Reading the interface of a minibinder, one step at a time

The target is the bacterial AmmeMemoRadiSam system protein A, possibly a single domain of it: MDAIGSQALWLARQSVEYYVRSQALLPPPTDPPPLLRDPGAAFVTLRLGKALRGCIGTLGPTKPTLAHEIMANAVAAASSDPRFPPVAPSELVVLLYEVDILGALEPIPDEGHLDPDQYGVVVEAGGRRGVLLPAIEGVTTPSQQVAIAKSKALIRPSQAVTLYRFTVTRFREEGE

The starting design is a 64-residue minibinder: MTEEEADKIMQEGLDYFKKNVEKSIKKNGYVEFSLLDFLIDWSPKSLKKFLKWLDKKGLKDKFK

Predicted starting complex, target first:
């Protein structure tokens, strides 16, 4: 794991652990590493083994730095994901962390510009937006990827959409 | 972690999410489409179960 990945994962873990133990937000670092100083977009994923425990992210920067983005999304993944109750202190020792740093959204003309292993997709129609990250198990074709993203946004299969793709740089802690 | 243990955790998450959808409807009369953003990394199996549940309950019209 390179230094950027180690720092991103450490920051996510510290943010969650501090929040869960103290119910306060960890102060942002005063001198973050260079790549974490610029605005950016990230997803933070919490897992128990292979099982999803929480995931919050942003598709574009909403904070002054990527460090702030990661910290905010980590706390939200632990406390505000409506699929799960807030993370309990007893879970902290078994949680695994993943940080996906997103590249810019790139408009594409059609599905032929997708590769589910390399790109995530955004579909957009009528103010609705569906998103799917790359490398999702069981999603192996661009057509599947688009269909699933449409389904997530309640966009009819036949409805035309604007398509975007994006890359992620994924850092994850090793599990058992 | 076995596949059975992972499936149980995913089912618990699905059930919890359904409760939050129902709470939003009870509190506000609708559910924001932004709530669907939390499906971004669900498996296709879990998503299919959720969408079937929405359809069976007639709740798709509650999203705004």
């Amino acid at each position: 794991m390179d230094a950027i990945g180690s720092q991103a994962l450490w920051l996510a873990r510290q943010s969650v652990e501090y929040y869960v133990r103290s119910q306060a937000l960890l102060p942002p670092p005063t001198d973050p590493p260079p790549l974490l100083r610029d605005p950016g977009a990230a997803f933070v994923t919490l897992r128990l083994g292979k099982a999803l425990r929480g995931c919050i992210g942003t598709l574009g920067p909403t904070k002054p730095t990527l460090a702030h983005e990661i910290m905010a999304n980590a706390v939200a993944a632990a406390s505000s994901d409506p699929r799960f109750p807030p993370v309990a202190p007893s879970e902290l020792v078994v949680l695994l962390y993943e940080v996906d740093i997103l590249g810019a959204l790139e408009p594409i003309p059609d599905e032929g510009h997708l590769d589910p292993d390399q790109y995530g997709v955004v579909v957009e129609a009528g103010g609705r937006r569906g998103v799917l990250l790359p490398a999702i198990e069981g999603v192996t074709t661009p057509s599947q990827q688009v269909a699933i993203a449409k389904s997530k946004a309640l966009i009819r299969p036949s409805q035309a959409v604007t398509l975007y793709r994006f890359t992620v740089t994924r850092f994850r802690e090793e599990g058992e | 972690m076995t596949e059975e243990e992972a499936d149980k955790i995913m089912q618990e998450g699905l059930d919890y999410f359904k409760k939050n959808v129902e709470k939003s409807i009870k509190k506000n009369g609708y559910v924001e489409f932004s709530l669907l953003d939390f499906l971004i990394d669900w498996s296709p199996k879990s998503l299919k179960k959720f969408l079937k549940w929405l359809d069976k309950k007639g709740l798709k019209d509650k999203f705004k």

The target site includes a loop running from D81 to P85, strand residues such as T45, L52, C55, E98, D100 and R128, loop residues L133, I136 and V139, and a helical stretch from I148 to A153, followed by L154. Nothing here is measured: structures and outcomes alike are computed. Every mutation is made in the binder, on the running best, which is at first the starting design. That design cannot be placed on the target with confidence.

Step 1 is D to S at position 41, in a loop. The predicted outcome is no real change in binding. Removing the charge leaves the placement just as uncertain, and the mutation is not kept.

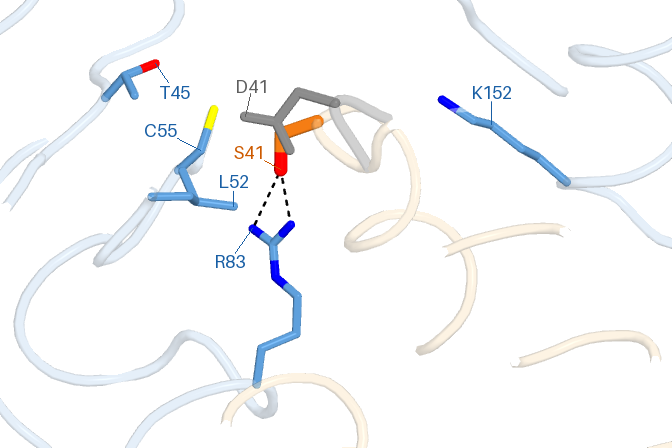
D to S at position 41 near target T45, L52, C55, R83 and K152, with the old side chain gray, the new one orange and target residues blue. Here and below, any dashes link polar atoms that lie close in one sampled model; the text goes by what most predictions agree on, which may be fewer bonds.

Step 2 is A to D at position 6, in the first helix. The computed affinity about equals that of the running best. Neither version docks reliably, so there are no contacts to compare, and A6 stays.

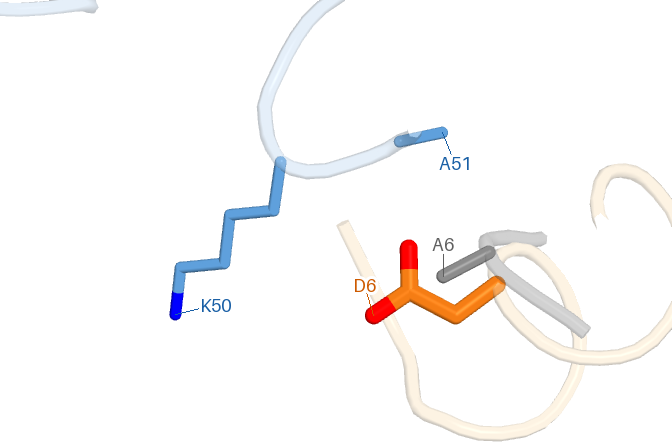
A to D at position 6, with target K50 and A51.

Step 3 is L to R at position 54, in the third helix. Modelled affinity turns out lower. A hydrophobic side chain becomes a charged one, but without a dependable pose the contacts cannot explain the loss. L54 stays.

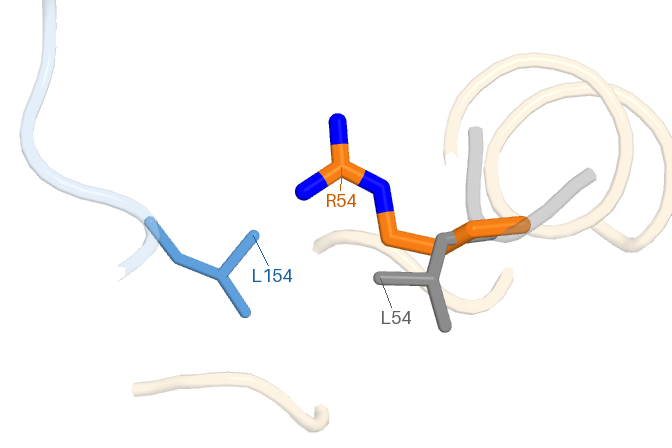
L to R at position 54, with target L154.

Step 4 is G to S at position 13, in the first helix. This variant should bind more tightly than the running best, and it takes over. A credible pose appears, with S13 hydrogen bonding to the backbone of target R83 and resting against F84. Glycine has no side chain to offer this loop, and serine may also steady the helix.

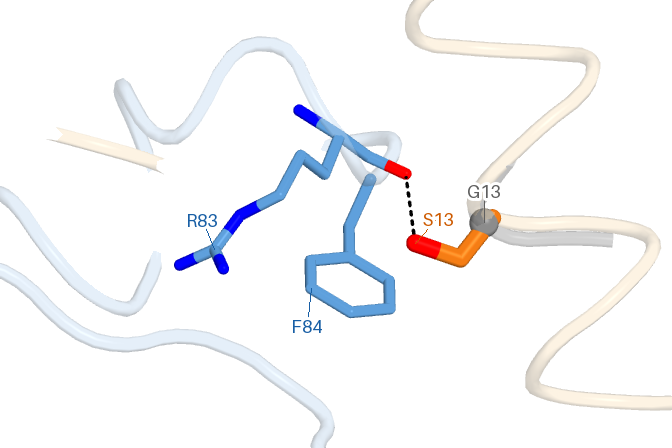
G to S at position 13, with target R83 and F84.

Step 5 is F to L at position 63, in the binder's tail. In the prediction it underperforms the running best. F63 lies against target L154, and with leucine the pose becomes uncertain. The larger ring probably covers that side chain better, and it stays.

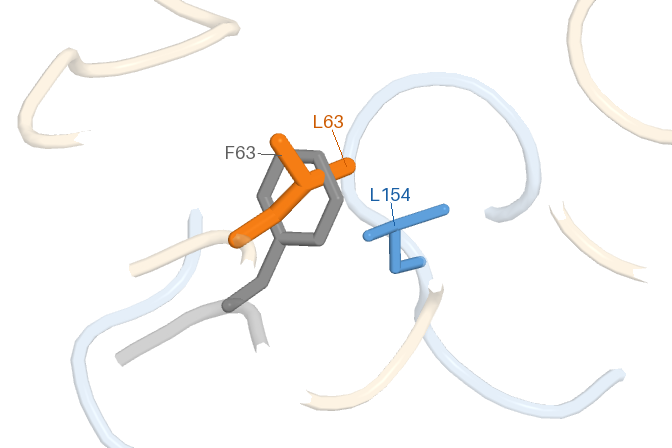
F to L at position 63, with target L154.

Step 6 is F to D at position 33, in the second helix. The expected outcome is a loss of binding. F33 leans on target R128 and L154, whereas the aspartate variant has no settled placement. Nonpolar contact seems to matter more here than a charge complementary to the arginine, and the mutation is dropped.

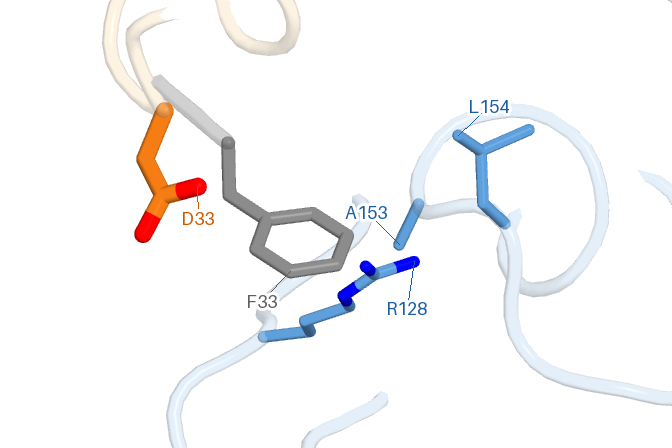
F to D at position 33, with target R128, A153 and L154.

Step 7 is F to M at position 17, in the first helix. Its predicted affinity trails that of the running best. F17 sits against target P82 and R83, and methionine leaves the docking in doubt. A flat ring likely suits proline and arginine better than a flexible chain does. F17 stays.

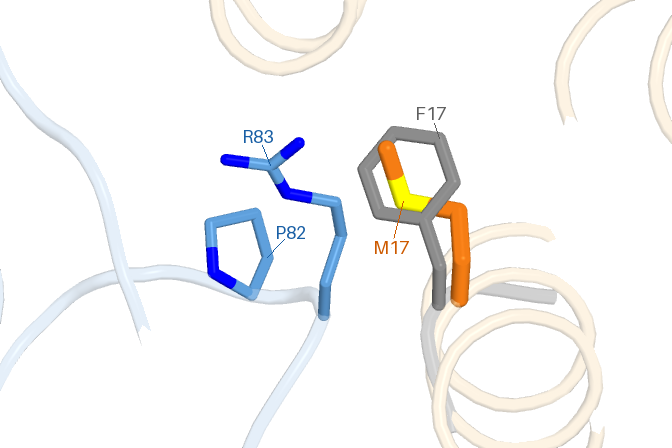
F to M at position 17, with target P82 and R83.

Step 8 is D to K at position 41. Computed affinity turns out higher, giving a new running best. D41 touches target L52 and C55 and forms a salt bridge with R83. K41 instead pairs with target E98 and D100, hydrogen bonds to T45, and lies along T45, L52, C55 and L133. Target R47 and R170 carry like charges nearby, but the acidic partners appear to outweigh them. Serine, tried earlier, offers neither this reach nor this charge.

The neighbours adjust too. Binder I40 gains contact with target C55 and trades a backbone hydrogen bond to K152 for one to R83, while binder L36 leaves target A153.

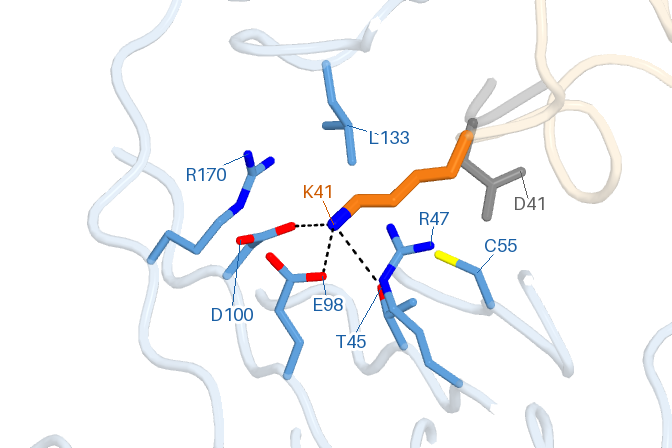
D to K at position 41, with target T45, R47, C55, E98, D100, L133 and R170.

Step 9 is F to L at position 33. The variant should bind more tightly than the running best, and it is carried forward. F33, by now against target P82, gives way to a leucine against R128. Binder L35 takes up P82, and L36 meets target A153 and L154. Given the aspartate result, the position seems to prefer a hydrophobic residue, with the smaller leucine letting the helix seat better.

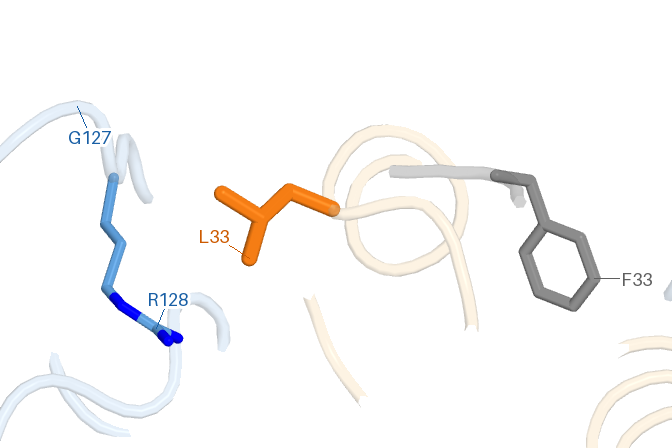
F to L at position 33, the old binder laid onto the new pose, with target G127 and R128.

Step 10 combines L to F at position 33, L to E at position 35 and F to L at position 63. The set is predicted to fall far below the running best and is discarded. No reliable pose remains. Before the change, L33 meets target R128, L35 meets P82, and F63 touches L154 while its backbone hydrogen bonds to R128. Earlier steps argue against both F33 and L63, but E35 is never tested alone, so its share is unknown.

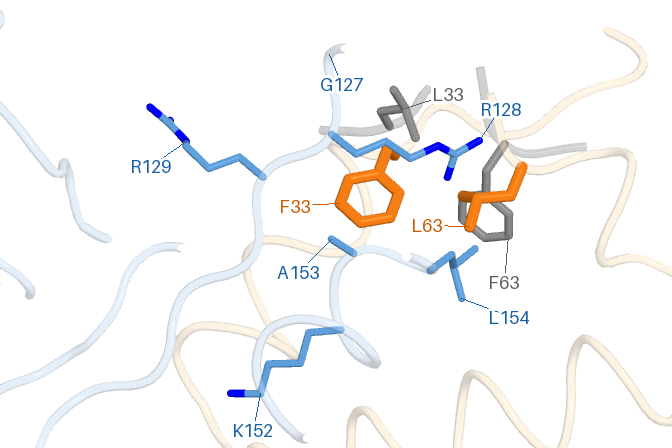
L to F at position 33 and F to L at position 63, the variant laid onto the earlier pose, with target G127, R128, R129, K152, A153 and L154.

Step 11 is L to F at position 39, in the second helix. The modelled outcome is a loss of binding, so L39 stays. Both residues contact target K152, and F39 adds a backbone hydrogen bond to it. Binder E3 gains a salt bridge with target K50 and binder K41 gains contact with target T45, while binder K60 loses target L154. These contacts do not readily explain the loss.

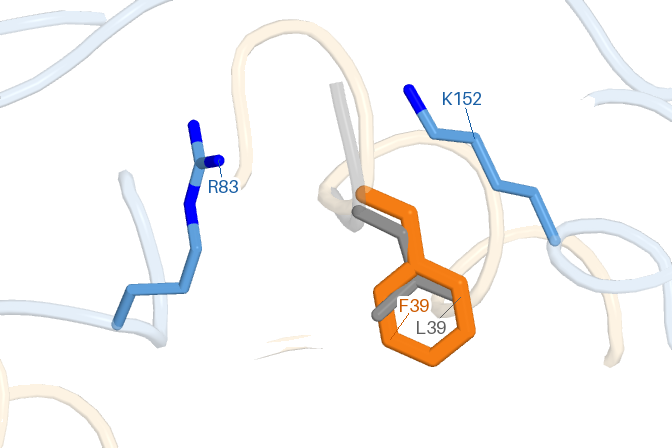
L to F at position 39, with target R83 and K152.

Step 12 is P to I at position 44, in the third helix. Its predicted affinity exceeds that of the running best, and it is adopted. Proline only grazes target E137, whereas isoleucine nestles against I136, V139 and I148. The gain plausibly comes from covering this hydrophobic patch with a branched, nonpolar side chain.

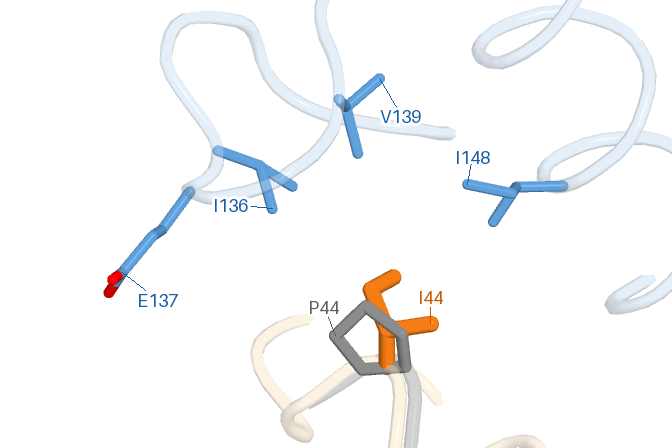
P to I at position 44, with target I136, E137, V139 and I148.

Step 13 combines M to D at position 10, V to I at position 21 and E to P at position 32. Expected affinity turns out higher, and all three are kept. None of the old residues has a lasting target contact, and among the new ones only D10 brushes target A51 and L52. The contacts do not account for the gain, and no single mutation can be credited.

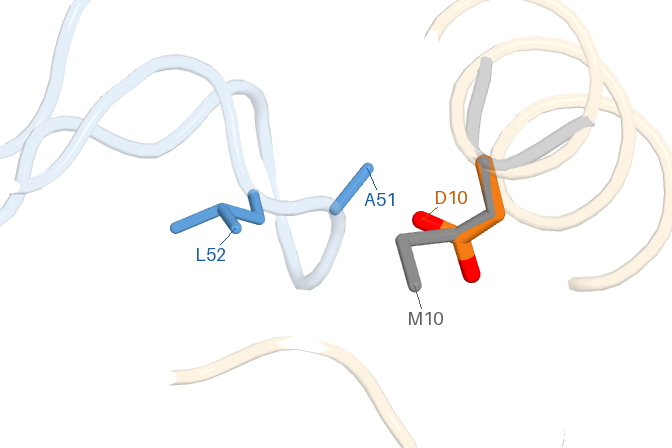
M to D at position 10, with target A51 and L52.

Step 14 combines Y to V at position 16, N to W at position 20 and L to F at position 47. The variant should bind far less tightly than the running best and is set aside. Originally Y16 spans target P82 to P85, N20 hydrogen bonds to the backbone of P82, and L47 touches K152. Afterwards V16 lies by target P157, W20 lies by S143, Q144 and A147, and F47 has no stable partner. Binder S13, F17 and L39 also lose their holds on target R83, P82 and K152, respectively. The first helix has apparently left its loop, though which mutation drives this is unresolved.

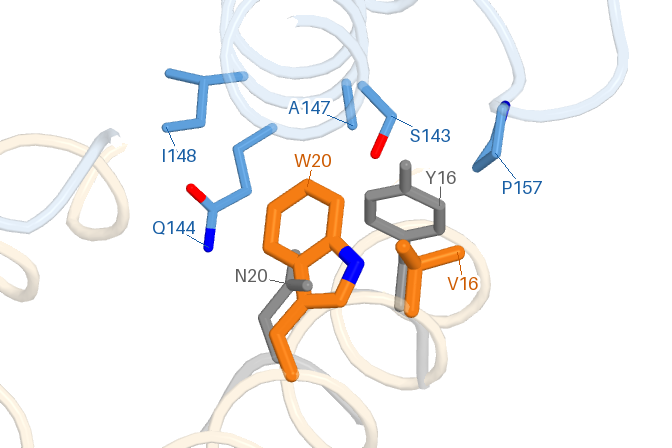
Y to V at position 16 and N to W at position 20, the old binder laid onto the new pose, with target S143, Q144, A147, I148 and P157.

Step 15 is K to D at position 52, in the third helix. In the prediction it roughly matches the running best. Neither residue keeps in touch with the target, which may be why reversing the charge matters little. Binder K52 stays.

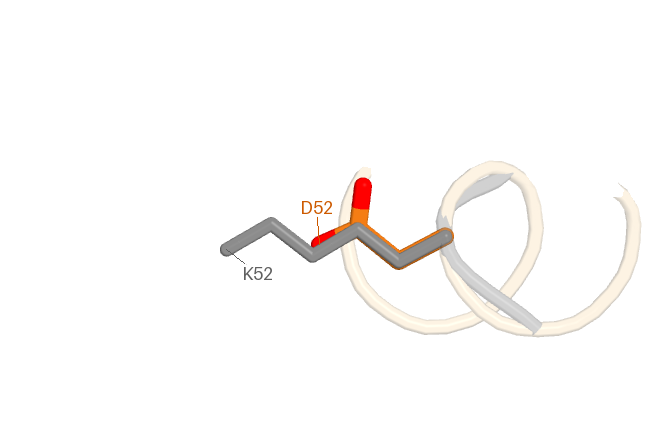
K to D at position 52, with no target residue close enough to draw.

Step 16 is S to T at position 46, also in the third helix. The computed outcome is a gain in binding, and the mutation is kept. Neither residue engages the target consistently, and binder S13 loses its hydrogen bond to the backbone of target R83. The contacts leave this gain unexplained.

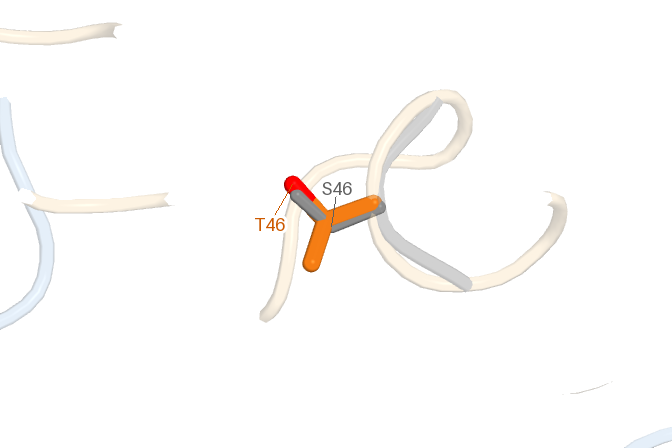
S to T at position 46, with no target residue close enough to draw.

Step 17 is L to F at position 36, in the second helix. Its modelled affinity trails that of the running best, so L36 stays. Leucine contacts target A153 and L154, while phenylalanine contacts K152 and L154. Binder I40 gains target V131, but binder L54 loses target L154, and F63 loses its backbone hydrogen bond to target R128. The bulkier ring may crowd the residues gathered around L154.

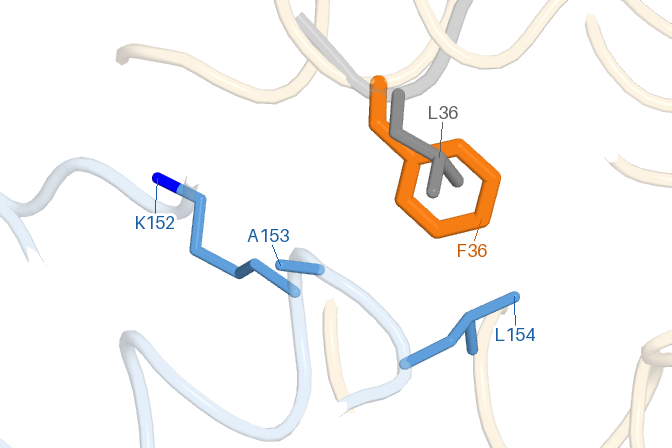
L to F at position 36, with target K152, A153 and L154.

The overall best is the design from step 16, carrying D10, S13, I21, P32, L33, K41, I44 and T46. It has a confidently modelled interface and is predicted to bind far better than the start.

Its sequence is: MTEEEADKIDQESLDYFKKNIEKSIKKNGYVPLSLLDFLIKWSIKTLKKFLKWLDKKGLKDKFK

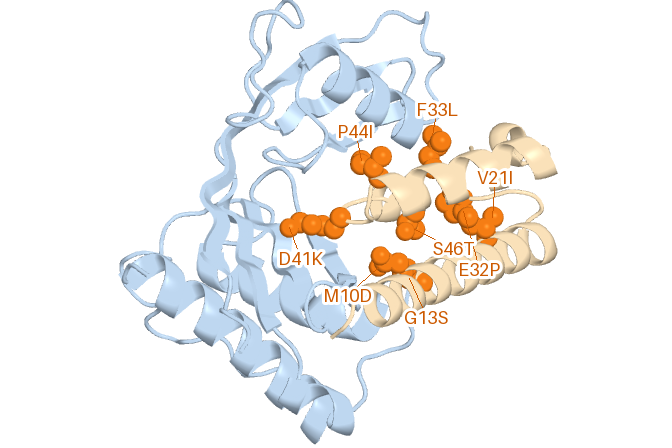
The final complex, with the target pale blue, the binder pale orange and side chains that differ from the start as orange spheres.

What does this target want from a binder? At its P82 to P85 loop, the predictions favor serine over glycine at binder position 13 and an aromatic ring at 17. Y16, N20, L35 and F38 also meet this loop, though none is tested alone. They favor a long, positive side chain at 41 to reach target E98 and D100, and a branched hydrophobic one at 44 for target I136, V139 and I148. Along target R128 and K152 to L154, they favor leucine at binder positions 33, 36, 39 and 54, and phenylalanine at 63.

The predictions disfavor aspartate at 33, arginine at 54, leucine at 63, methionine at 17, and phenylalanine in place of leucine at 33, 36 or 39. Across these nonpolar contacts, a side chain of fitting size appears to count for more than added bulk.